Substitutions in a nanobody against a Sinomonas LysR family regulator

The starting design was a 124-residue nanobody, modelled with all three of its binding loops (CDRs) against helices and neighbouring loops of a LysR family transcriptional regulator from Sinomonas. Every structure and binding outcome described here came from computation, and nothing was measured.

Target sequence: MSAEHWGTVGNMVHLSGIRAFVAVAKYGSTIDAAAELGFTQSAISRQVADFERYVGTNLFGRRQGGMRLNAAGRDVLPAAVEILRLADSIAARPAAQGLPAGLPKAQNLRQ

Starting nanobody sequence: QVQLVESGGGLVQTGDSLRLSCAASGRTDSLLTVGWFRQAPGKERELVAAINRIFKETYYADFAKGRFTISRDNAKNMLYLRMSSLKPEDTAVYYCAAELNVGPRFREDDVDYWGQGTQVTVSS

Co-folded model of the target and the binder:
């Protein structure tokens, strides 16, 4: 019942949470991920926790000296990376790049 | 649950090329980082090169850049290390290694699965 409302009622996934999760996976700790992304460690920890709440499970297991993906985290990581790739691709669309300089169009300026 | 088996080592001369292979079997879809380490007599085991499967990034130790190439054949579950311009300093046991995690910090302590090693000896 309530699971059908995850996308519409305050349980939306944020790109910041996905990006924090991927960075912690890649760099092995919230401290190193925070340094890489330019955030505080506490902000990264909260963003990861928010993403884990969205997924419905913890994505990291206990590990001496750091964080490592558990089985669920390993399952989720490829999708998380693809979401970020697609999101980044929106800003890099070639159609806007291919126009000569100085030709802003009214549709493109949607104010 | 994962086995890694190296092959292709041997005795070669300075300046020669050699290609190492690593066959992976078992539950290989969970191996997020794969690579090669080496250990020379009396030295610590050190990373040579690694491939991250998820981020599709390769990493090379400084001594390997320009001389060694790591590659994968996904259809055959094979990992390769092509070594060229070999030097006596490259003499070592070479190990295939895999990690259930990601990142270029593929340190010895992070490895989840090791191969048995293959000897490479480079004579002057």
């Amino acid at each position: 019942m309530s699971a059908e409302h995850w996308g519409t009622v305050g349980n939306m996934v944020h790109l910041s949470g996905i990006r924090a999760f991927v960075a912690v996976a890649k760099y092995g700790s919230t401290i190193d991920a925070a340094a890489e992304l330019g955030f505080t460690q506490s902000a990264i920890s909260r963003q990861v926790a928010d993403f884990e709440r969205y997924v419905g499970t913890n994505l990291f297991g206990r590990r001496q000296g750091g964080m490592r993906l558990n089985a669920a985290g390993r399952d989720v990581l490829p999708a998380a990376v693809e979401i970020l790739r697609l999101a980044d691709s929106i800003a890099a669309r070639p159609a806007a790049q291919g126009l000569p300089a100085g030709l802003p169009k009214a549709q493109n300026l949607r104010q | 649950q994962v086995q890694l088996v190296e092959s292709g080592g041997g005795l070669v001369q300075t300046g020669d090329s050699l290609r190492l292979s690593c066959a992976a079997s078992g539950r290989t879809d969970s191996l997020l980082t794969v690579g090669w380490f080496r250990q020379a007599p009396g030295k610590e085991r050190e990373l040579v090169a690694a491939i991250n499967r998820i981020f599709k990034e390769t990493y090379y130790a400084d001594f390997a850049k320009g001389r060694f190439t790591i590659s994968r054949d996904n259809a055959k579950n094979m990992l390769y290390l092509r070594m060229s311009s070999l030097k006596p300093e490259d003499t070592a046991v070479y190990y295939c290694a895999a990690e259930l995690n990601v990142g270029p910090r593929f340190r010895e302590d992070d490895v989840d699965y090791w191969g048995q090693g293959t000897q490479v000896t480079v004579s002057s």

Residues are numbered sequentially along each chain, without an antibody numbering scheme. In CDR1, L32 rested on target R74. In CDR2, I54 lay against target L77, P78 and V81, F55 lay against target V22, K26 and V81, and E57 formed a salt bridge with target K26. In CDR3, L100 touched target R74, N101 touched target R68, and V102 sat on target A25 and L77. The binder's E99 and D112 also paired with target R68, while D109 made a backbone hydrogen bond to target R63. Each trial altered the nanobody and was compared with the best version so far, called the working design.

The first trial made L100M in CDR3, following which the binder was predicted to bind more tightly. Leucine had packed against target R74, whereas the unbranched methionine only grazed it. Nearby, however, binder N101 gained contact with R74 and a hydrogen bond to the backbone of target L69, and binder F55 reached target L77, although the D112 salt bridge was lost. The benefit may therefore have come from letting neighbours settle differently. L100M entered the working design.

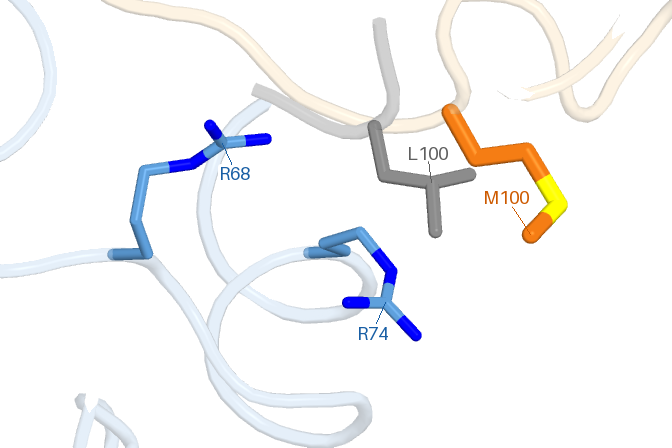
L100M beside target R68 and R74, with the old side chain in gray, the new one in orange and target residues in blue. These views use one predicted model apiece and draw its polar contacts as dashes; the text counts only contacts that most of the models share.

Bearing N52T/N101Q/G103Q, the binder was predicted to bind far less strongly. N52 in CDR2 had made no steady contact, N101 had held target R68, R74 and the L69 backbone, and G103 had brushed target A25 and K26. The variant could not be placed reliably on the target, so there were no new contacts to read and no way to single out a substitution. It was dropped.

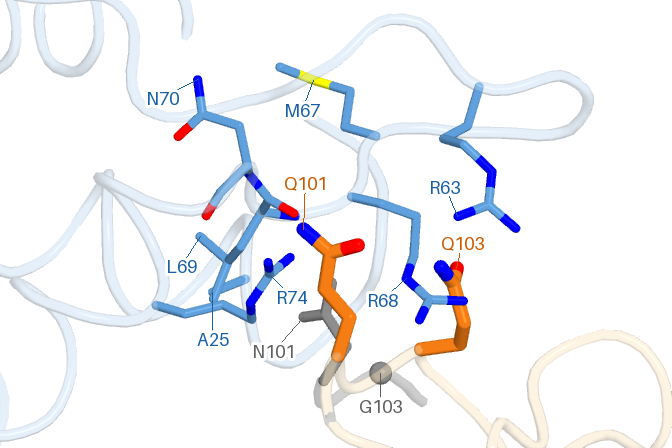
N101Q and G103Q laid onto the earlier design's pose, near target A25, R68, L69 and R74.

Predicted binding after E99R/N101L/G103P was much weaker, again with no dependable arrangement of the complex. Arginine put a positive charge where glutamate had paired with target R68, leucine lacked the hydrogen-bonding amide of N101, and proline restricted a flexible glycine position. Any of these could have contributed, and none was kept.

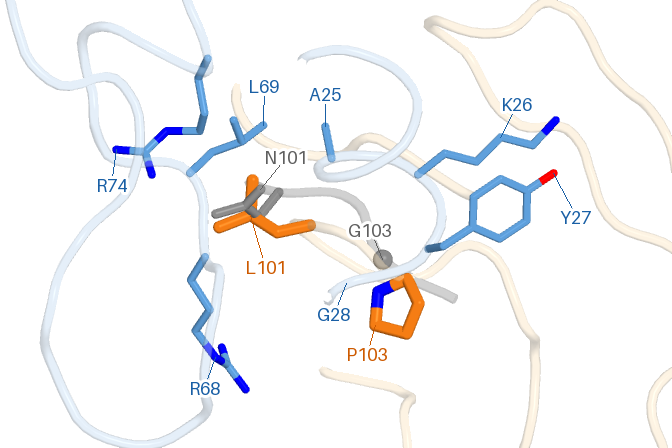
N101L and G103P with target A25, K26, R68, L69 and R74.

The next trial examined F55W in CDR2, which diminished predicted binding. Tryptophan still lay on target V22, K26 and V81 but lost phenylalanine's contact with L77. Over in CDR3, N101 traded target R74 for contact with L69, and D110 packed less against target R68 while D112 regained its salt bridge there. The larger ring perhaps fitted this helical surface less well and shifted the binder. Phenylalanine stayed.

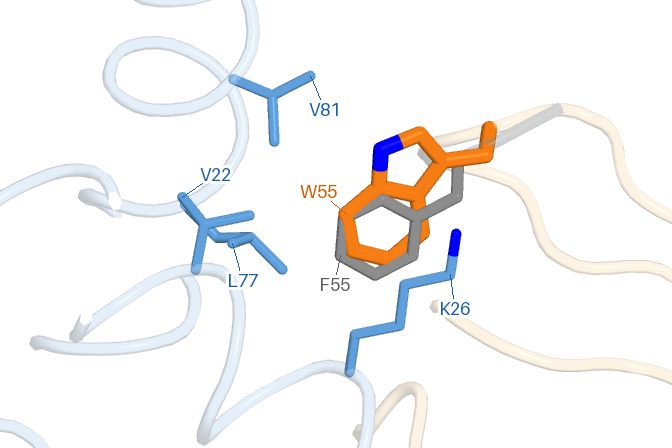
F55W among target V22, K26, L77 and V81.

N101I/P104S/D110G appeared to leave predicted affinity far lower. Binder P104 had rested on target Y27 and G28, and D110 had formed salt bridges with target R63 and R68. The set removed a rigid ring, a negative charge and the amide at 101 together, and no convincing complex emerged to show which mattered. The working design was unchanged.

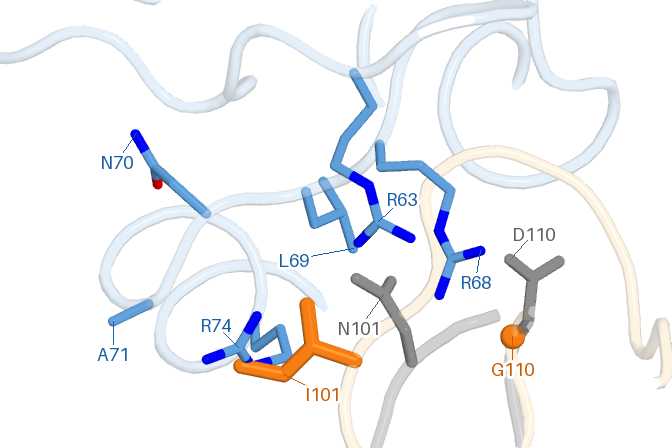
N101I and D110G laid onto the earlier design's pose, near target R63, R68, L69 and R74.

Following E57D, the binder was expected to bind about as tightly as the working design. Aspartate is one carbon shorter than glutamate, yet it kept the salt bridge with target K26, probably because the long lysine side chain could adjust. With no clear gain, E57 was retained.

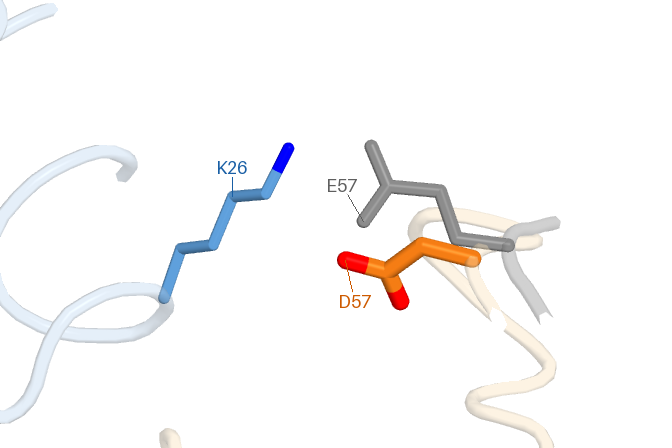
E57D next to target K26.

With I54D/F55S/N101W/V102I, the binder was modelled as binding much less strongly, and its position became uncertain. I54 and F55 had covered the target's hydrophobic surface around L77 and V81, which a charged aspartate and a small polar serine would be expected to suit poorly. The set also added bulk at 101 and 102, beside target L69 and A25, so the cause remained open. It was discarded.

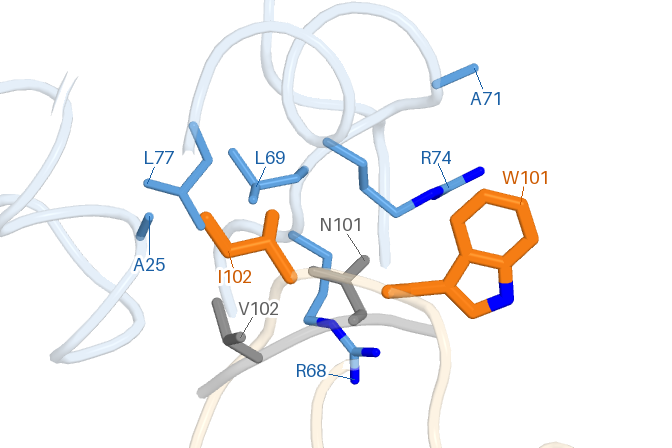
N101W and V102I laid onto the earlier design's pose, near target A25, R68, L69 and L77.

Computed binding after F55G/N101P/G103K was far weaker. Glycine removed the ring that had covered target V22 and V81, proline removed the amide at 101, and lysine brought a positive charge close to target K26. Without a trustworthy structure these remained only possible explanations, and the set was not carried forward.

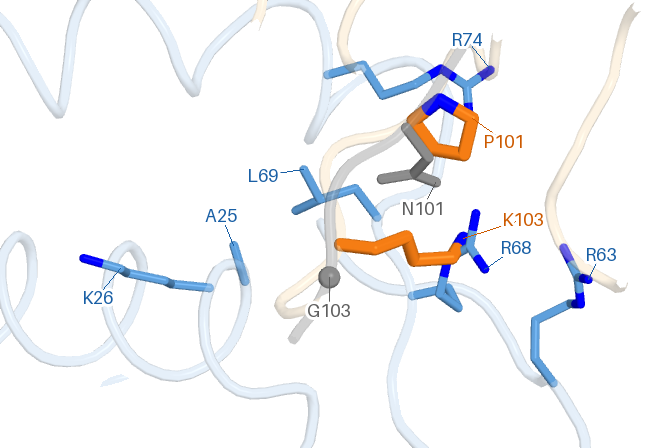
N101P and G103K laid onto the earlier design's pose, near target A25, K26, R68 and L69.

Another trial examined I54F/N101S/G103A, and predicted binding was greatly diminished. Phenylalanine kept position 54 hydrophobic but changed its shape against target L77, P78 and V81. Serine shortened the reach of 101 toward target L69, and alanine added a methyl group at 103. The variant found no well-defined placement, which left these effects inseparable, and it was set aside.

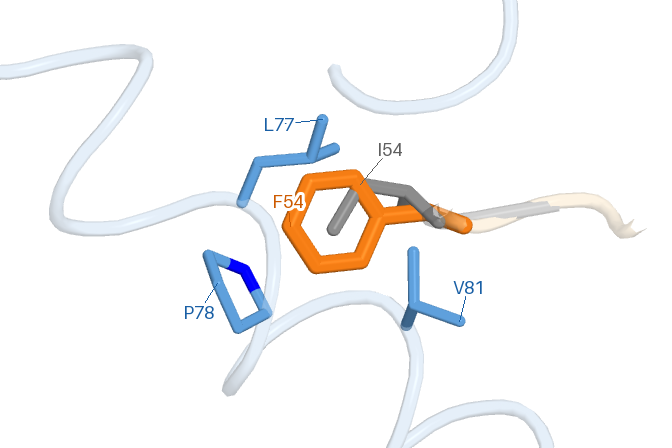
I54F with target L77, P78 and V81.

S30N/L32F/N101Q/V102P seemed to leave predicted affinity higher. In the working design, neither S30 nor L32 of CDR1 had been in steady contact. Now N30 touched target R74, and F32 spread across target R74, L77 and P78. Q101 gave up R74 but kept target R68 and the hydrogen bond to the L69 backbone, while also packing on L69. P102 added target L69 to valine's contacts with A25 and L77.

Broader nonpolar contact, and possibly a stiffer CDR3, plausibly outweighed the accompanying losses: F55 left target L77, and D110 lost its salt bridge with target R63 and its packing on R68. All four substitutions were carried forward as a group. N101Q had also been in an earlier losing set, a reminder that a combination's result does not judge each member.

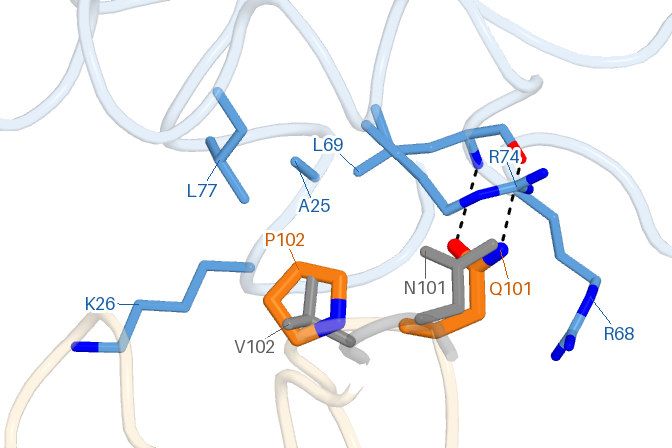
V102P and N101Q with target A25, R68, L69, R74 and L77.

Following Q101Y alone, the binder was predicted to bind far less tightly. Glutamine had fitted against target R68 and L69 and hydrogen bonded to the L69 backbone, whereas the tyrosine variant had no reliable bound structure. A rigid aromatic ring probably could not reproduce the fit of a slender, flexible amide. Q101 remained.

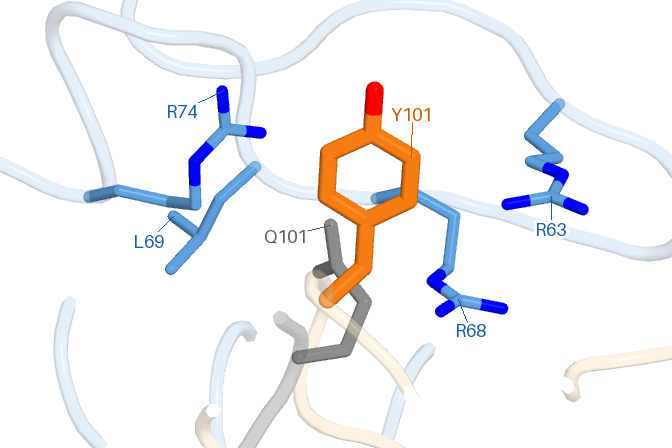
Q101Y with target R63, R68, L69 and R74.

Carrying F32Q/E57I/D110N, the binder was computed to bind much less strongly. The ring on target R74, L77 and P78 became a polar chain, and the charges paired with target K26 and R68 were both removed. Losing packing and charge pairing together was a plausible cause, though the model was too uncertain to confirm it. None of the three was adopted.

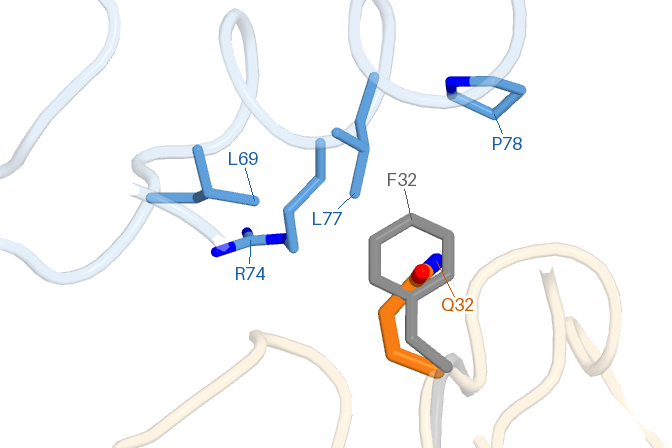
F32Q laid onto the earlier design's pose, near target L69, R74, L77 and P78.

Predicted binding after N30S/Q101N/P104V was weaker. Serine still touched target R74. Asparagine hydrogen bonded to the backbones of target A25 and L69 and kept R68, but no longer packed on L69. Valine kept proline's contact with target Y27 and added packing and a backbone-to-backbone hydrogen bond with target K26. Extra hydrogen bonds thus did not guarantee a gain, perhaps because packing on L69 or proline's rigidity was worth more. The working design stood.

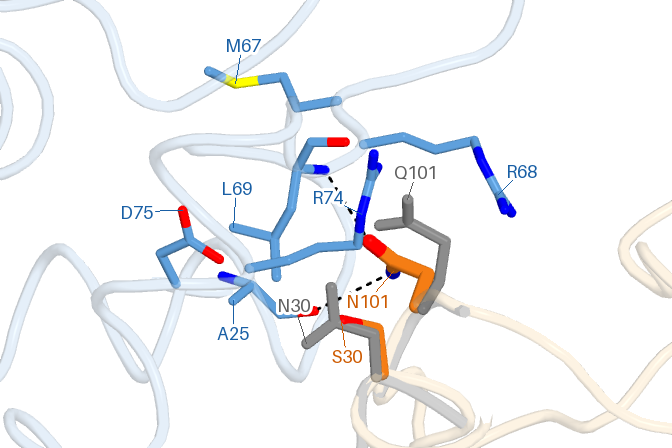
Q101N and N30S with target A25, R68, L69 and R74.

The following trial examined V34M/E99G/G103Q, which enhanced predicted binding. Where glycine had only brushed the target, Q103 hydrogen bonded to the backbone of target A25 and rested on G28. Position 34 made no steady contact before or after, and G99 gave up the salt bridge with target R68. Binder P104 moved from target Y27 to K26, and N30 left target R74. Q103 offered the most visible explanation, but effects of M34 or G99 on loop shape could not be excluded. All three joined the working design.

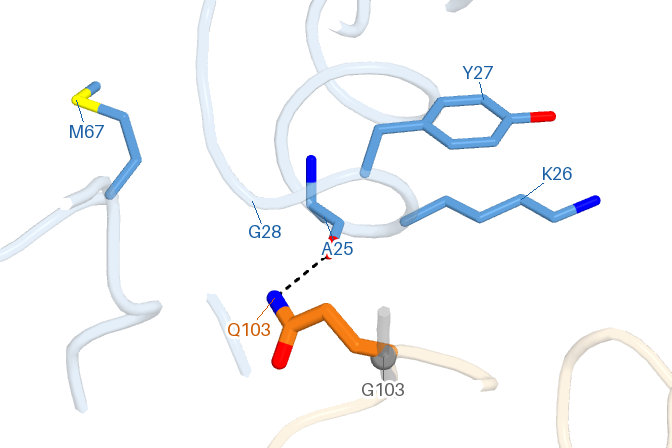
G103Q with target A25, K26, Y27 and G28.

Q101N, this time by itself, appeared to leave predicted affinity lower. The shorter amide still touched target R68 but lost both the packing and the hydrogen bond with L69, and binder Q103 lost its bond to target A25. Glutamine's extra carbon apparently helped seat this stretch of CDR3, so it was kept.

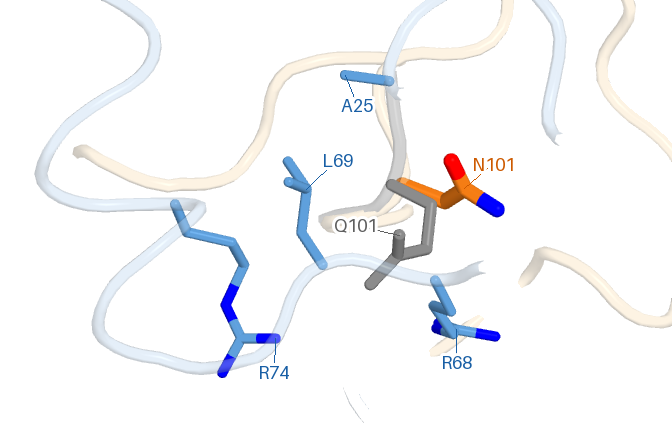
Q101N with target A25, R68, L69 and R74.

Following F55Y/E57S/D109N/D112F, the binder was expected to bind far less tightly. Tyrosine added a hydroxyl to the ring lying on target V22, K26 and V81. The other substitutions removed acids that had paired with target K26 and R63 or grazed R68. Poorer charge complementarity was a reasonable suspect, but no credible complex was available to check it. The set was rejected.

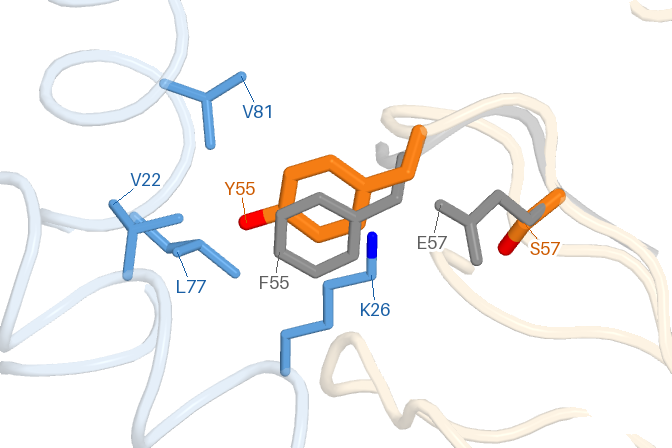
F55Y and E57S laid onto the earlier design's pose, near target V22, K26, L77 and V81.

Bearing F32L/M100L/Q103P, the binder was predicted to bind less strongly. L32 kept target R74 but did not reach L77 or P78, and L100 packed on R74 as methionine had by this stage. P103 merely grazed target K26, without glutamine's hold on A25 and G28. Binder P104 regained target Y27, but P102 lost target L77 and D110 lost its salt bridge with R68. The thinner interface was consistent with the result, and these substitutions were not kept.

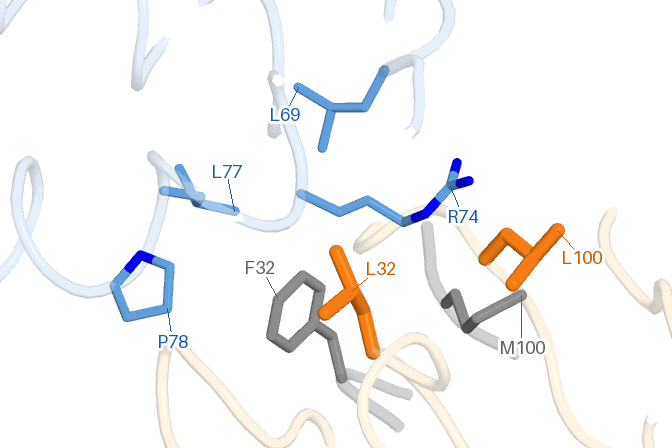
F32L and M100L with target L69, R74, L77 and P78.

The best design overall therefore carried S30N/L32F/V34M/E99G/L100M/N101Q/V102P/G103Q. It was predicted to bind far better than the starting nanobody, with moderate confidence in the modelled interface.

Final nanobody sequence: QVQLVESGGGLVQTGDSLRLSCAASGRTDNLFTMGWFRQAPGKERELVAAINRIFKETYYADFAKGRFTISRDNAKNMLYLRMSSLKPEDTAVYYCAAGMQPQPRFREDDVDYWGQGTQVTVSS

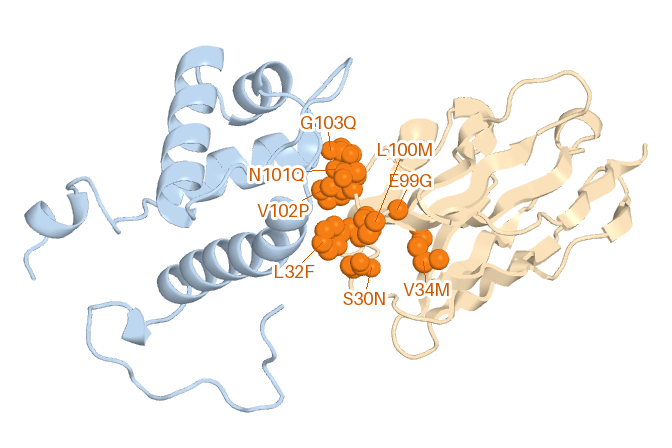
The final complex, with the target in pale blue, the binder in pale orange and side chains that differ from the start as orange spheres.

The predictions favored hydrophobic side chains of suitable size on the target's helices: binder F32 over R74, L77 and P78, I54 over L77, P78 and V81, and F55 over V22, K26 and V81. In CDR3 they favored methionine at 100 beside target R74, proline at 102 against target A25, L69 and L77, and glutamines at 101 and 103 reaching the backbones of target L69 and A25. Support for F32, P102 and Q103 came only from combined substitutions.

The favored design also met target K26, R63 and R68 with acids at binder positions 57, 109 and 110. Either acid served at 57, and the one at 99 could be spared in the set that added Q103. The clearest things to avoid, by these predictions, were tryptophan at 55, tyrosine at 101, and shortening Q101 to asparagine once P102 was present. Sets that removed the CDR2 hydrophobic side chains or several acids at once also fared poorly in the models.